Designing a minibinder for the [ribosomal protein bS18]-alanine N-acetyltransferase

This site on the [ribosomal protein bS18]-alanine N-acetyltransferase of Gammaproteobacteria poses a problem of mixed chemistry. Aromatic and aliphatic side chains lie among acidic, basic and neutral polar ones, spread over strands, loops and a helical stretch. A binder has to cover nonpolar surface while leaving the polar groups with partners or with access to water. All structures and outcomes here are computed, not measured, so each effect on binding is a computational prediction.

Target sequence: MSASASSARLSFEPMLLDHVALVGTMERRNYEFSWSDAIFRDCLKSGYVCELVRLDNDIIGYAVLQTGAEEAHILNLCIDAPWQRQGFARLLLEHLIKVAMARRVRTVFLEVRPSNPRAVALYQQSGFNEIGIRKNYYEARNGREDAMVMARSLFGGA

Starting binder, 91 residues: VKFYNFELSEKEYEKFIELEEEFEELYYRFMFGSGDDDDDAVEELLEDASELFDEIEKLYNEYSSNREVSYLYTRIRNLYHRVALHYRLRQ

Computed backbone of the complex, before any changes:
């Protein structure tokens, strides 16, 4: 038995329309250039994989994954600020990879700000590789920022 | 295996191949394009993706049980949604 009674219970569950207000509030406090509540609702209506991360009774994060035609795209992945740097983002990413595999996805794509080295490192450590750059993709305070486009093969290449 | 048995007419099959080629070009341009991602470029991407989606949707409405048509439809729809999301986030 772990001598620690502090083991936390992490789980993943579907995001529902009733969660959008809470998720939108979390999004706005974690991102300077945030998604609107309407975008989250549209993702749900479009049938994207929209998931919450729950630690015991607290919702601590969420993700949005588009799947189809053997591809997936991670559109949003967020762990709320108080819970960051504790490995939860990696666990959420691992969960999304499992979901993608169950949906017969062969390649997962994402974009990430180069100015976010923690996110870049997370994806690199999870087997994502840079495959391109989208110039001026992201809004930024001093104009725009490029996006690093990254991909991970789920079935050993080609 | 580009010439799988289709229920499509010869003209519809030629259209399908054209749409597949247009999709691959647009997909590459969106995913790996080195051009400037200014407002005009993003609007052009959205317009092109929207037209492509409208065209494949016509085939899909008649041939949704056809695996090749359904596969291309799904890829085009997903690309359109990603471009549309990108456009909305620039607003």
């Amino acid at each position: 038995m772990s001598a620690s009674a502090s083991s936390a219970r992490l789980s993943f569950e579907p995001m529902l329309l009733d969660h959008v207000a809470l998720v939108g509030t979390m999004e706005r406090r974690n991102y300077e250039f945030s998604w609107s509540d309407a975008i989250f609702r549209d993702c749900l209506k479009s049938g994207y994989v929209c998931e919450l991360v729950r630690l015991d009774n607290d919702i601590i994060g969420y993700a949005v994954l588009q799947t189809g035609a053997e591809e997936a795209h991670i559109l949003n992945l967020c762990i709320d600020a108080p819970w960051q740097r504790q490995g939860f983002a990696r666990l959420l990413l691992e969960h999304l990879i499992k979901v993608a595999m169950a949906r017969r996805v062969r390649t997962v794509f994402l974009e990430v700000r180069p100015s976010n080295p923690r996110a870049v490192a997370l994806y690199q450590q999870s087997g994502f590789n840079e495959i391109g750059i989208r110039k001026n993709y992201y809004e930024a305070r001093n104009g725009r920022e490029d996006a690093m486009v990254m991909a991970r093969s789920l079935f050993g290449g080609a | 295996v580009k010439f799988y048995n289709f229920e499509l007419s010869e003209k519809e099959y030629e259209k399908f191949i054209e749409l597949e080629e247009e999709f691959e070009e647009l997909y590459y341009r969106f995913m790996f394009g080195s051009g400037d991602d200014d407002d005009d470029a993003v609007e052009e991407l959205l317009e092109d993706a929207s037209e492509l989606f409208d065209e494949i949707e016509k085939l899909y409405n008649e041939y949704s049980s056809n695996r090749e048509v359904s596969y291309l439809y799904t890829r085009i729809r997903n690309l359109y949604h990603r471009v549309a999301l990108h456009y909305r986030l620039r607003q």

Each candidate changes the binder in the best design so far and is compared with that design.

1. Problem: What does Asn78Ser, in helix 3, do to the starting design? Solution: The candidate ranks lower. Asn78 packs against the target's Gln66, hydrogen-bonds to it through its own backbone, and also bonds to the backbone of target Thr67. Serine keeps only the backbone bond to Gln66, probably because it is too short for the rest. The binder's His81 also loses its hydrogen bond to target Tyr48.

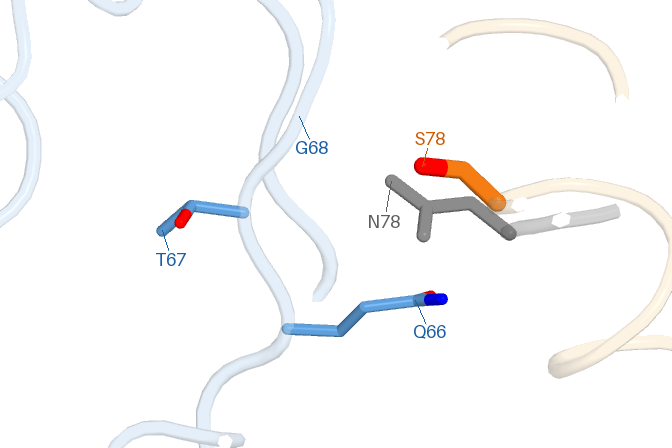
Asn78Ser beside target Gln66, Thr67 and Gly68, with the old side chain gray, the new one orange and the target's residues blue. In every panel, a dashed line is a polar contact in that particular model; the discussion ignores those that don't recur across predictions.

2. Problem: How does the longer amide of Asn78Gln fare? Solution: Predicted affinity decreases. Glutamine keeps the contacts with target Gln66 and adds packing on Gly68, but bonds to the backbone of Gly68 instead of Thr67. The binder's Asp37 also stops packing on target Asn136. With both a shorter and a longer residue ranking lower, asparagine's reach appears to suit this strand.

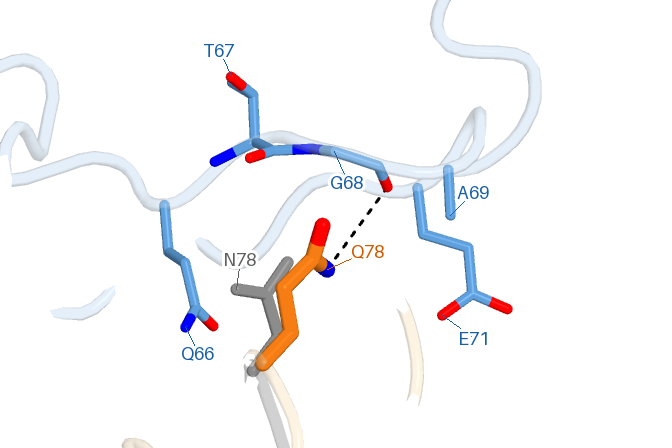
Asn78Gln with target Gln66, Thr67, Gly68, Ala69 and Glu71.

3. Problem: What follows from Arg88Lys with Arg90Gln, near the end of helix 3? Solution: The modelled interface deteriorates. Lysine preserves Arg88's salt bridge to target Asp42 but loses its packing on Ile39. Gln90 still packs on target Arg144, now without a like charge beside it, and the binder's His81 loses its bond to Tyr48. The lost contacts may outweigh the relief of repulsion, though the two changes cannot be judged separately.

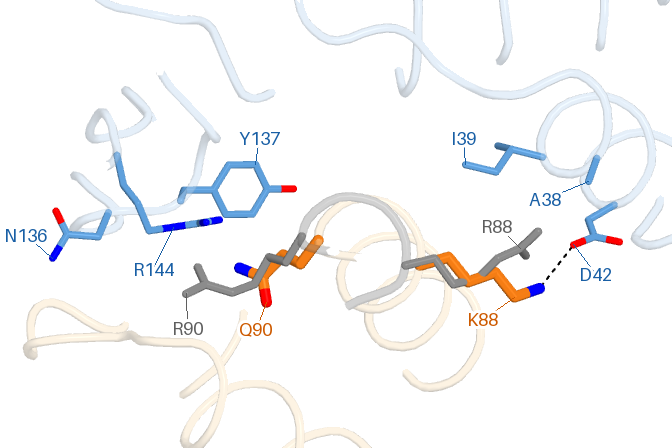
Arg88Lys and Arg90Gln with target Ile39, Asp42, Tyr137 and Arg144.

4. Problem: What is the effect of Gly35Leu, in the loop after helix 1? Solution: The change is predicted to be damaging. Glycine only grazes target Lys135, and leucine merely grazes Lys135 and Tyr137, while the binder's Asp37 loses its packing on Asn136. Glycine can adopt backbone angles that other residues find costly, so the loop may give up a useful shape for little new contact.

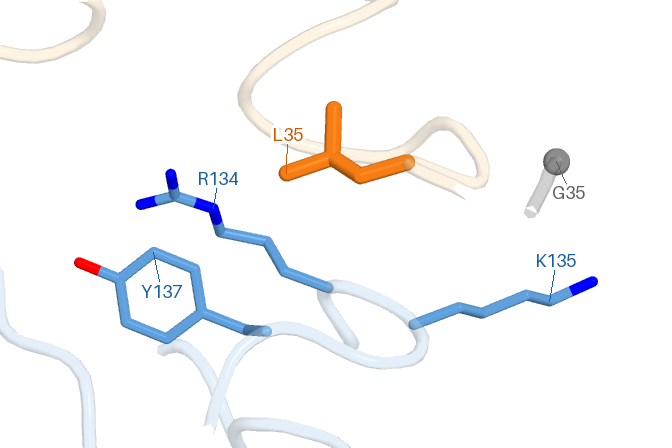
Gly35Leu near target Arg134, Lys135 and Tyr137, with the old binder laid onto the new pose.

5. Problem: How does Arg82Gln, in helix 3, compare? Solution: The modelled interaction gets weaker. Arg82 packs on the target's Gln66 and His73 and hydrogen-bonds to His73. Glutamine keeps all of this and adds a hydrogen bond to Gln66, so the contacts do not explain the result.

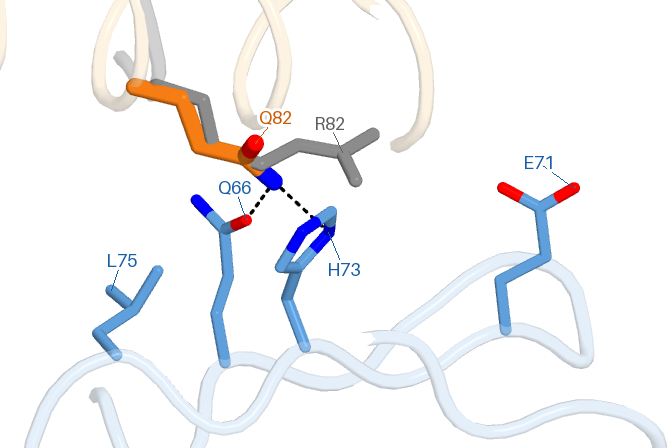
Arg82Gln with target Gln66, Glu71, His73 and Leu75.

6. Problem: What happens when Asn78Ser is paired with Arg88Glu? Solution: Predicted affinity decreases sharply. Ser78 brings the same losses as in candidate 1. Glu88 makes no lasting contact, giving up both the packing on target Ile39 and the salt bridge to Asp42. Since Asn78Ser alone costs less, the extra penalty probably comes from placing an acid where the target offers another acid.

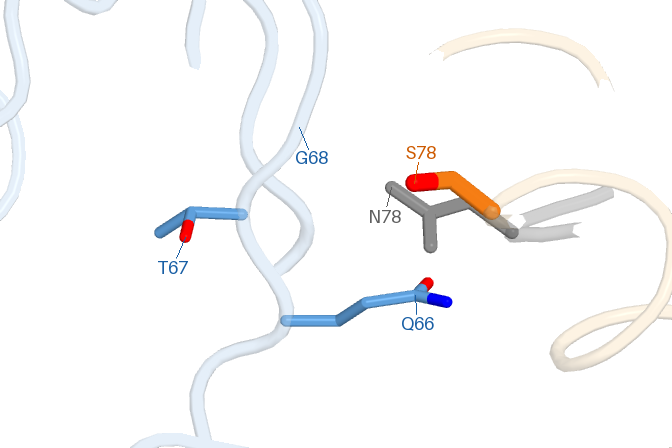
Asn78Ser, one of this candidate's changes, with target Gln66, Thr67 and Gly68.

7. Problem: Where does Leu85Ala, in helix 3, leave the design? Solution: It ranks far lower. Leu85 packs on the target's Trp35 and Ile39, whereas the alanine variant cannot be placed on the target with confidence, so its contacts are unknown. A methyl group is probably too small to cover this hydrophobic patch, which appears to anchor the helix.

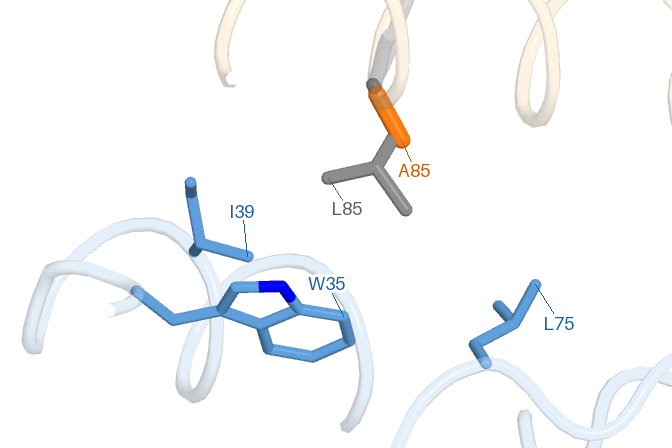
Leu85Ala near target Trp35, Ile39 and Leu75, with the variant laid onto the earlier design's pose.

8. Problem: What do His81Gly and His86Gln, both in helix 3, do together? Solution: The modelled interface improves. Gly81 gives up histidine's hydrogen bond to target Tyr48 and only brushes that residue. Gln86 keeps histidine's packing on target Tyr137 and adds a hydrogen bond to Arg134, whose guanidinium group is a natural donor to an amide oxygen. That bond may contribute, but neither change is tested alone. Both are carried forward in the new best design so far.

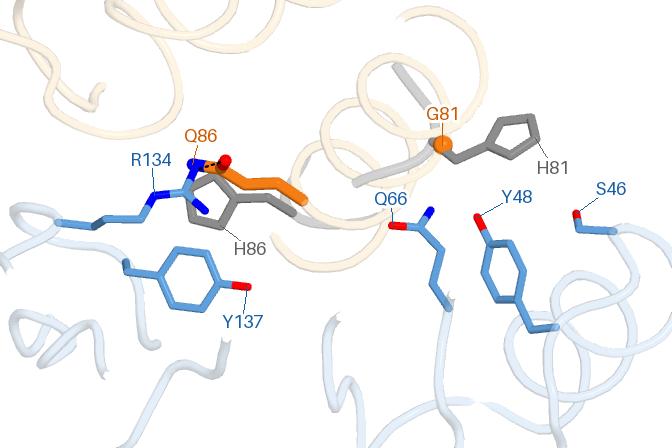
His81Gly and His86Gln with target Tyr48, Gln66, Arg134 and Tyr137.

9. Problem: How does this design respond to Arg77Gln with Arg82Leu, in helix 3? Solution: The pair is predicted to be tolerated, ranking about level. Arg77 only skims target Thr67, and glutamine makes no persistent contact. Arg82 now has a salt bridge to target Glu111 but also lies near the positive Arg134. Leucine loses that attraction, that repulsion and the hydrogen bond to His73, while extending its packing from Gln66 and His73 to Leu75. Elsewhere, helix 1 gains contacts and helix 3 loses some. These effects may cancel, and the changes are not kept.

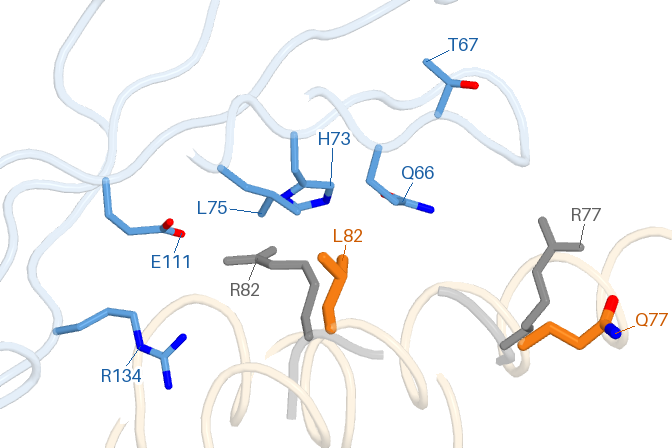
Arg77Gln and Arg82Leu with target Thr67, His73, Leu75, Glu111 and Arg134.

10. Problem: What does Asn78Gln do alongside Gly81 and Gln86? Solution: The candidate ranks lower. As in candidate 2, glutamine packs on target Gly68 and moves its hydrogen bond from the backbone of Thr67 to that of Gly68. This time no other contact is lost, which strengthens the inference that the amide's position matters.

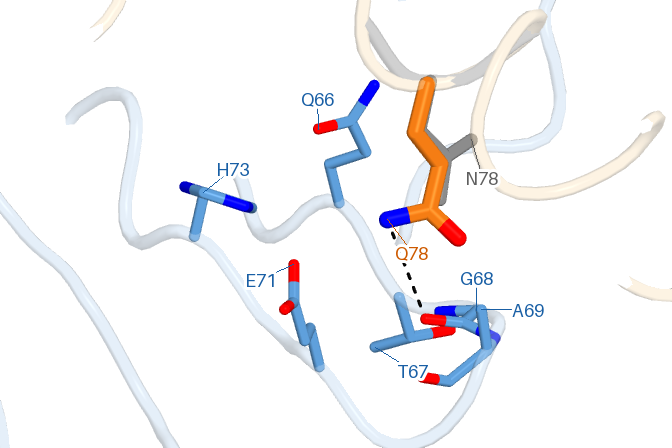
Asn78Gln with target Gln66, Thr67, Gly68 and His73.

11. Problem: What comes of Arg82Lys? Solution: Predicted affinity is essentially unchanged, and arginine stays. Lysine hydrogen-bonds to target Gln66 instead of His73, adds packing on Leu75, and loses both the Glu111 salt bridge and the close approach to Arg134. The binder's Tyr71 gains a bond to the backbone of target Ala69. Lysine and leucine both reach target Leu75, which glutamine in the starting design does not, so nonpolar packing may compensate for replacing arginine.

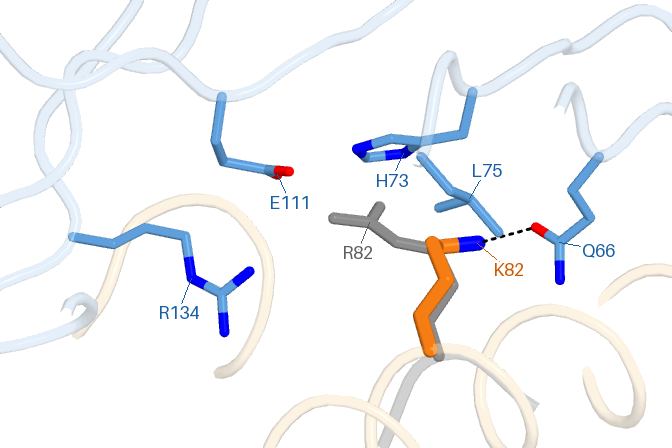
Arg82Lys with target Gln66, His73, Leu75, Glu111 and Arg134.

12. Problem: What does the charge reversal Arg75Glu do in helix 3? Solution: The modelled interaction gets much weaker. Arg75 packs on target Ala69 and forms a salt bridge with Glu71. Glutamate keeps neither contact and sets its negative charge near Glu71, and the binder's Thr74 also comes away from Ala69. Turning attraction into repulsion probably loosens this part of the helix.

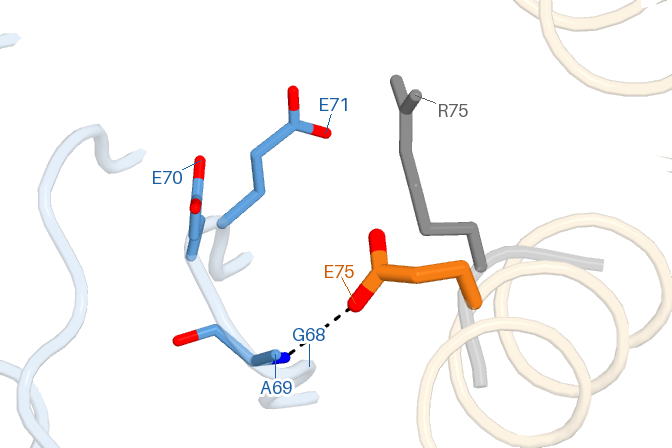
Arg75Glu with target Gly68, Ala69, Glu70 and Glu71.

13. Problem: How do Met31Glu in helix 1 and Leu85Trp in helix 3 fare together? Solution: They are predicted to be severely damaging. Beforehand, Met31 packs on target Phe109, and Leu85 on target Trp35, Ile39 and Leu75. Afterwards the model finds no reliable placement for the binder. Glutamate is a poor match for a nonpolar ring and tryptophan may be too bulky for leucine's space, but either or both could be responsible.

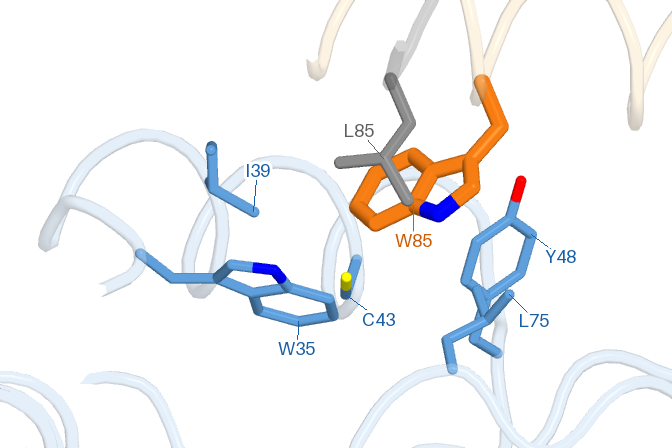
Leu85Trp, one of this candidate's changes, with target Trp35, Ile39, Tyr48 and Leu75.

14. Problem: What is the result of Asp37Leu, in the loop after helix 1? Solution: Predicted affinity increases. Asp37 forms a salt bridge with target Arg134 in the starting design, but by now only brushes Lys135 and Asn136. Leucine packs on Arg134 and Tyr137, and the backbones of binder Arg29, Gly33 and Gly35 gain hydrogen bonds to Arg134. Some contacts go: the binder's Phe30 stops packing on Arg134, and Arg90 leaves its contacts with the Asn136 backbone and with Arg144's surface. Leucine plausibly holds the arginine where backbone carbonyls can surround it. The change is carried forward.

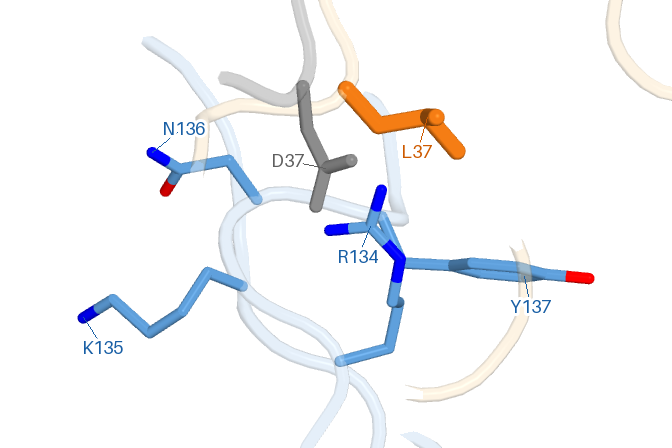
Asp37Leu with target Arg134, Lys135, Asn136 and Tyr137.

15. Problem: What do Ser34Arg and Leu37Lys do in the same loop? Solution: The modelled interface deteriorates greatly. Position 34 just skims target Lys135 before and after. Lys37 does the same, losing leucine's packing on Arg134 and Tyr137. The backbones of binder Arg29, Phe30 and Gly33 lose their bonds to Arg134, and a few new contacts elsewhere do not compensate. Adding two positive charges near a basic target segment probably unsettles the loop, though each change's share is unknown.

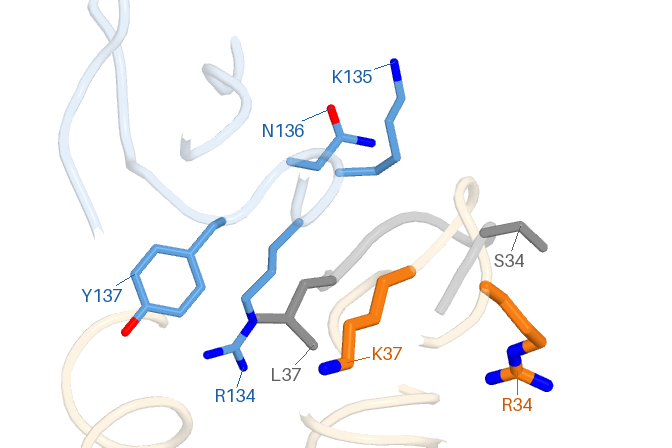
Ser34Arg and Leu37Lys with target Arg134, Lys135, Asn136 and Tyr137.

16. Problem: How does Phe30Ile in helix 1 perform with Arg90Met in helix 3? Solution: This candidate ranks lower. Ile30 keeps phenylalanine's backbone bond to target Arg134. Met90 removes the like charge near target Arg144, which it scarcely touches, but loses arginine's hydrogen bond to the Tyr137 backbone. The binder's Gln86 shifts its bond from Tyr137's side chain to its backbone, and Arg82 loses its Gln66 packing and His73 bond. These losses may explain the result, which cannot be assigned to one change.

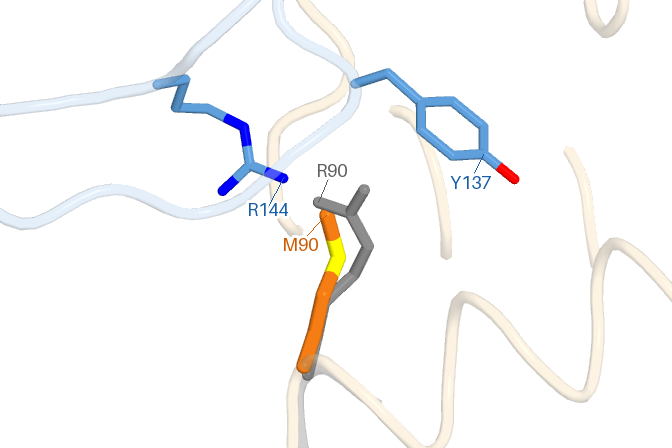
Arg90Met, one of this candidate's changes, with target Tyr137 and Arg144.

17. Problem: What does the neutral side chain of Arg75Asn do? Solution: The modelled interaction gets weaker. Asparagine loses the salt bridge to target Glu71 and hardly reaches Ala69. The binder's Thr74 also loses its packing on Ala69, although Arg82 gains some on target Leu75. The penalty is smaller than with glutamate, consistent with losing an attraction without adding a repulsion.

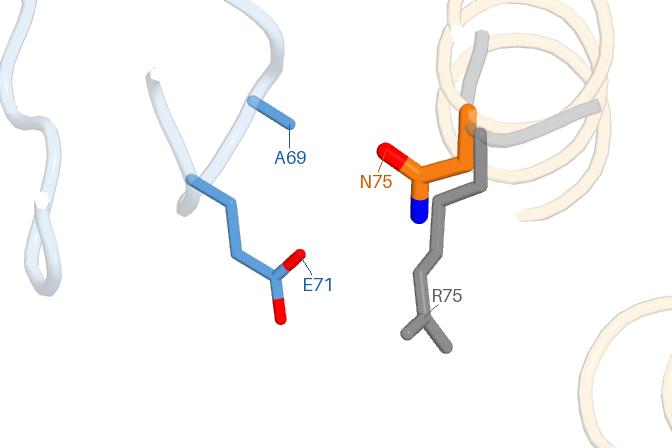
Arg75Asn with target Ala69 and Glu71.

The best design overall is candidate 14, carrying Asp37Leu, His81Gly and His86Gln. It ranks far higher than the start, and its interface is predicted with confidence.

Final sequence: VKFYNFELSEKEYEKFIELEEEFEELYYRFMFGSGDLDDDAVEELLEDASELFDEIEKLYNEYSSNREVSYLYTRIRNLYGRVALQYRLRQ

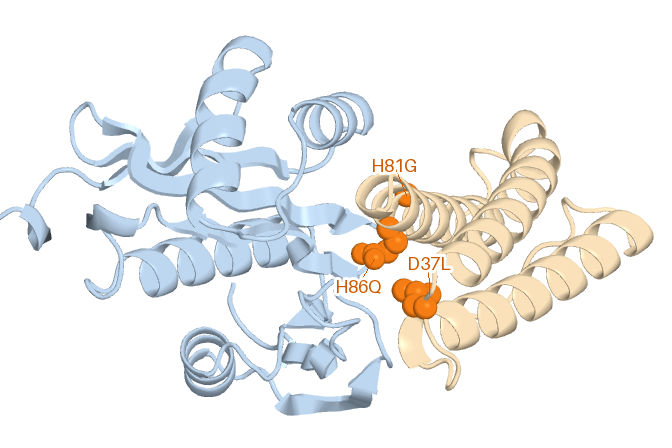
The whole final complex, with the target pale blue, the binder pale orange and the side chains that differ from the start as orange spheres.

For this target, the predictions favor a helix that combines hydrophobic packing with matched charges. Binder Leu85 and Leu89 cover target Trp35 and Ile39, and binder Arg75 and Arg88 pair with target Glu71 and Asp42. Position 78 does best with asparagine, whose amide reaches the target's Thr67 backbone. Position 82 is more permissive, accepting arginine, lysine or, in a paired change, leucine. Gln86 against target Tyr137 is favored together with Gly81. In the binder's loop, the predictions favor glycine at 35 and leucine at 37, with backbone hydrogen bonds gathered around target Arg134.

They disfavor acids at binder positions 75 and 88, a neutral amide at 75 or 82, serine or glutamine at 78, and alanine at 85. They also disfavor the pairing of Glu31 with Trp85, and that of Arg34 with Lys37 beside the target's Arg134 and Lys135.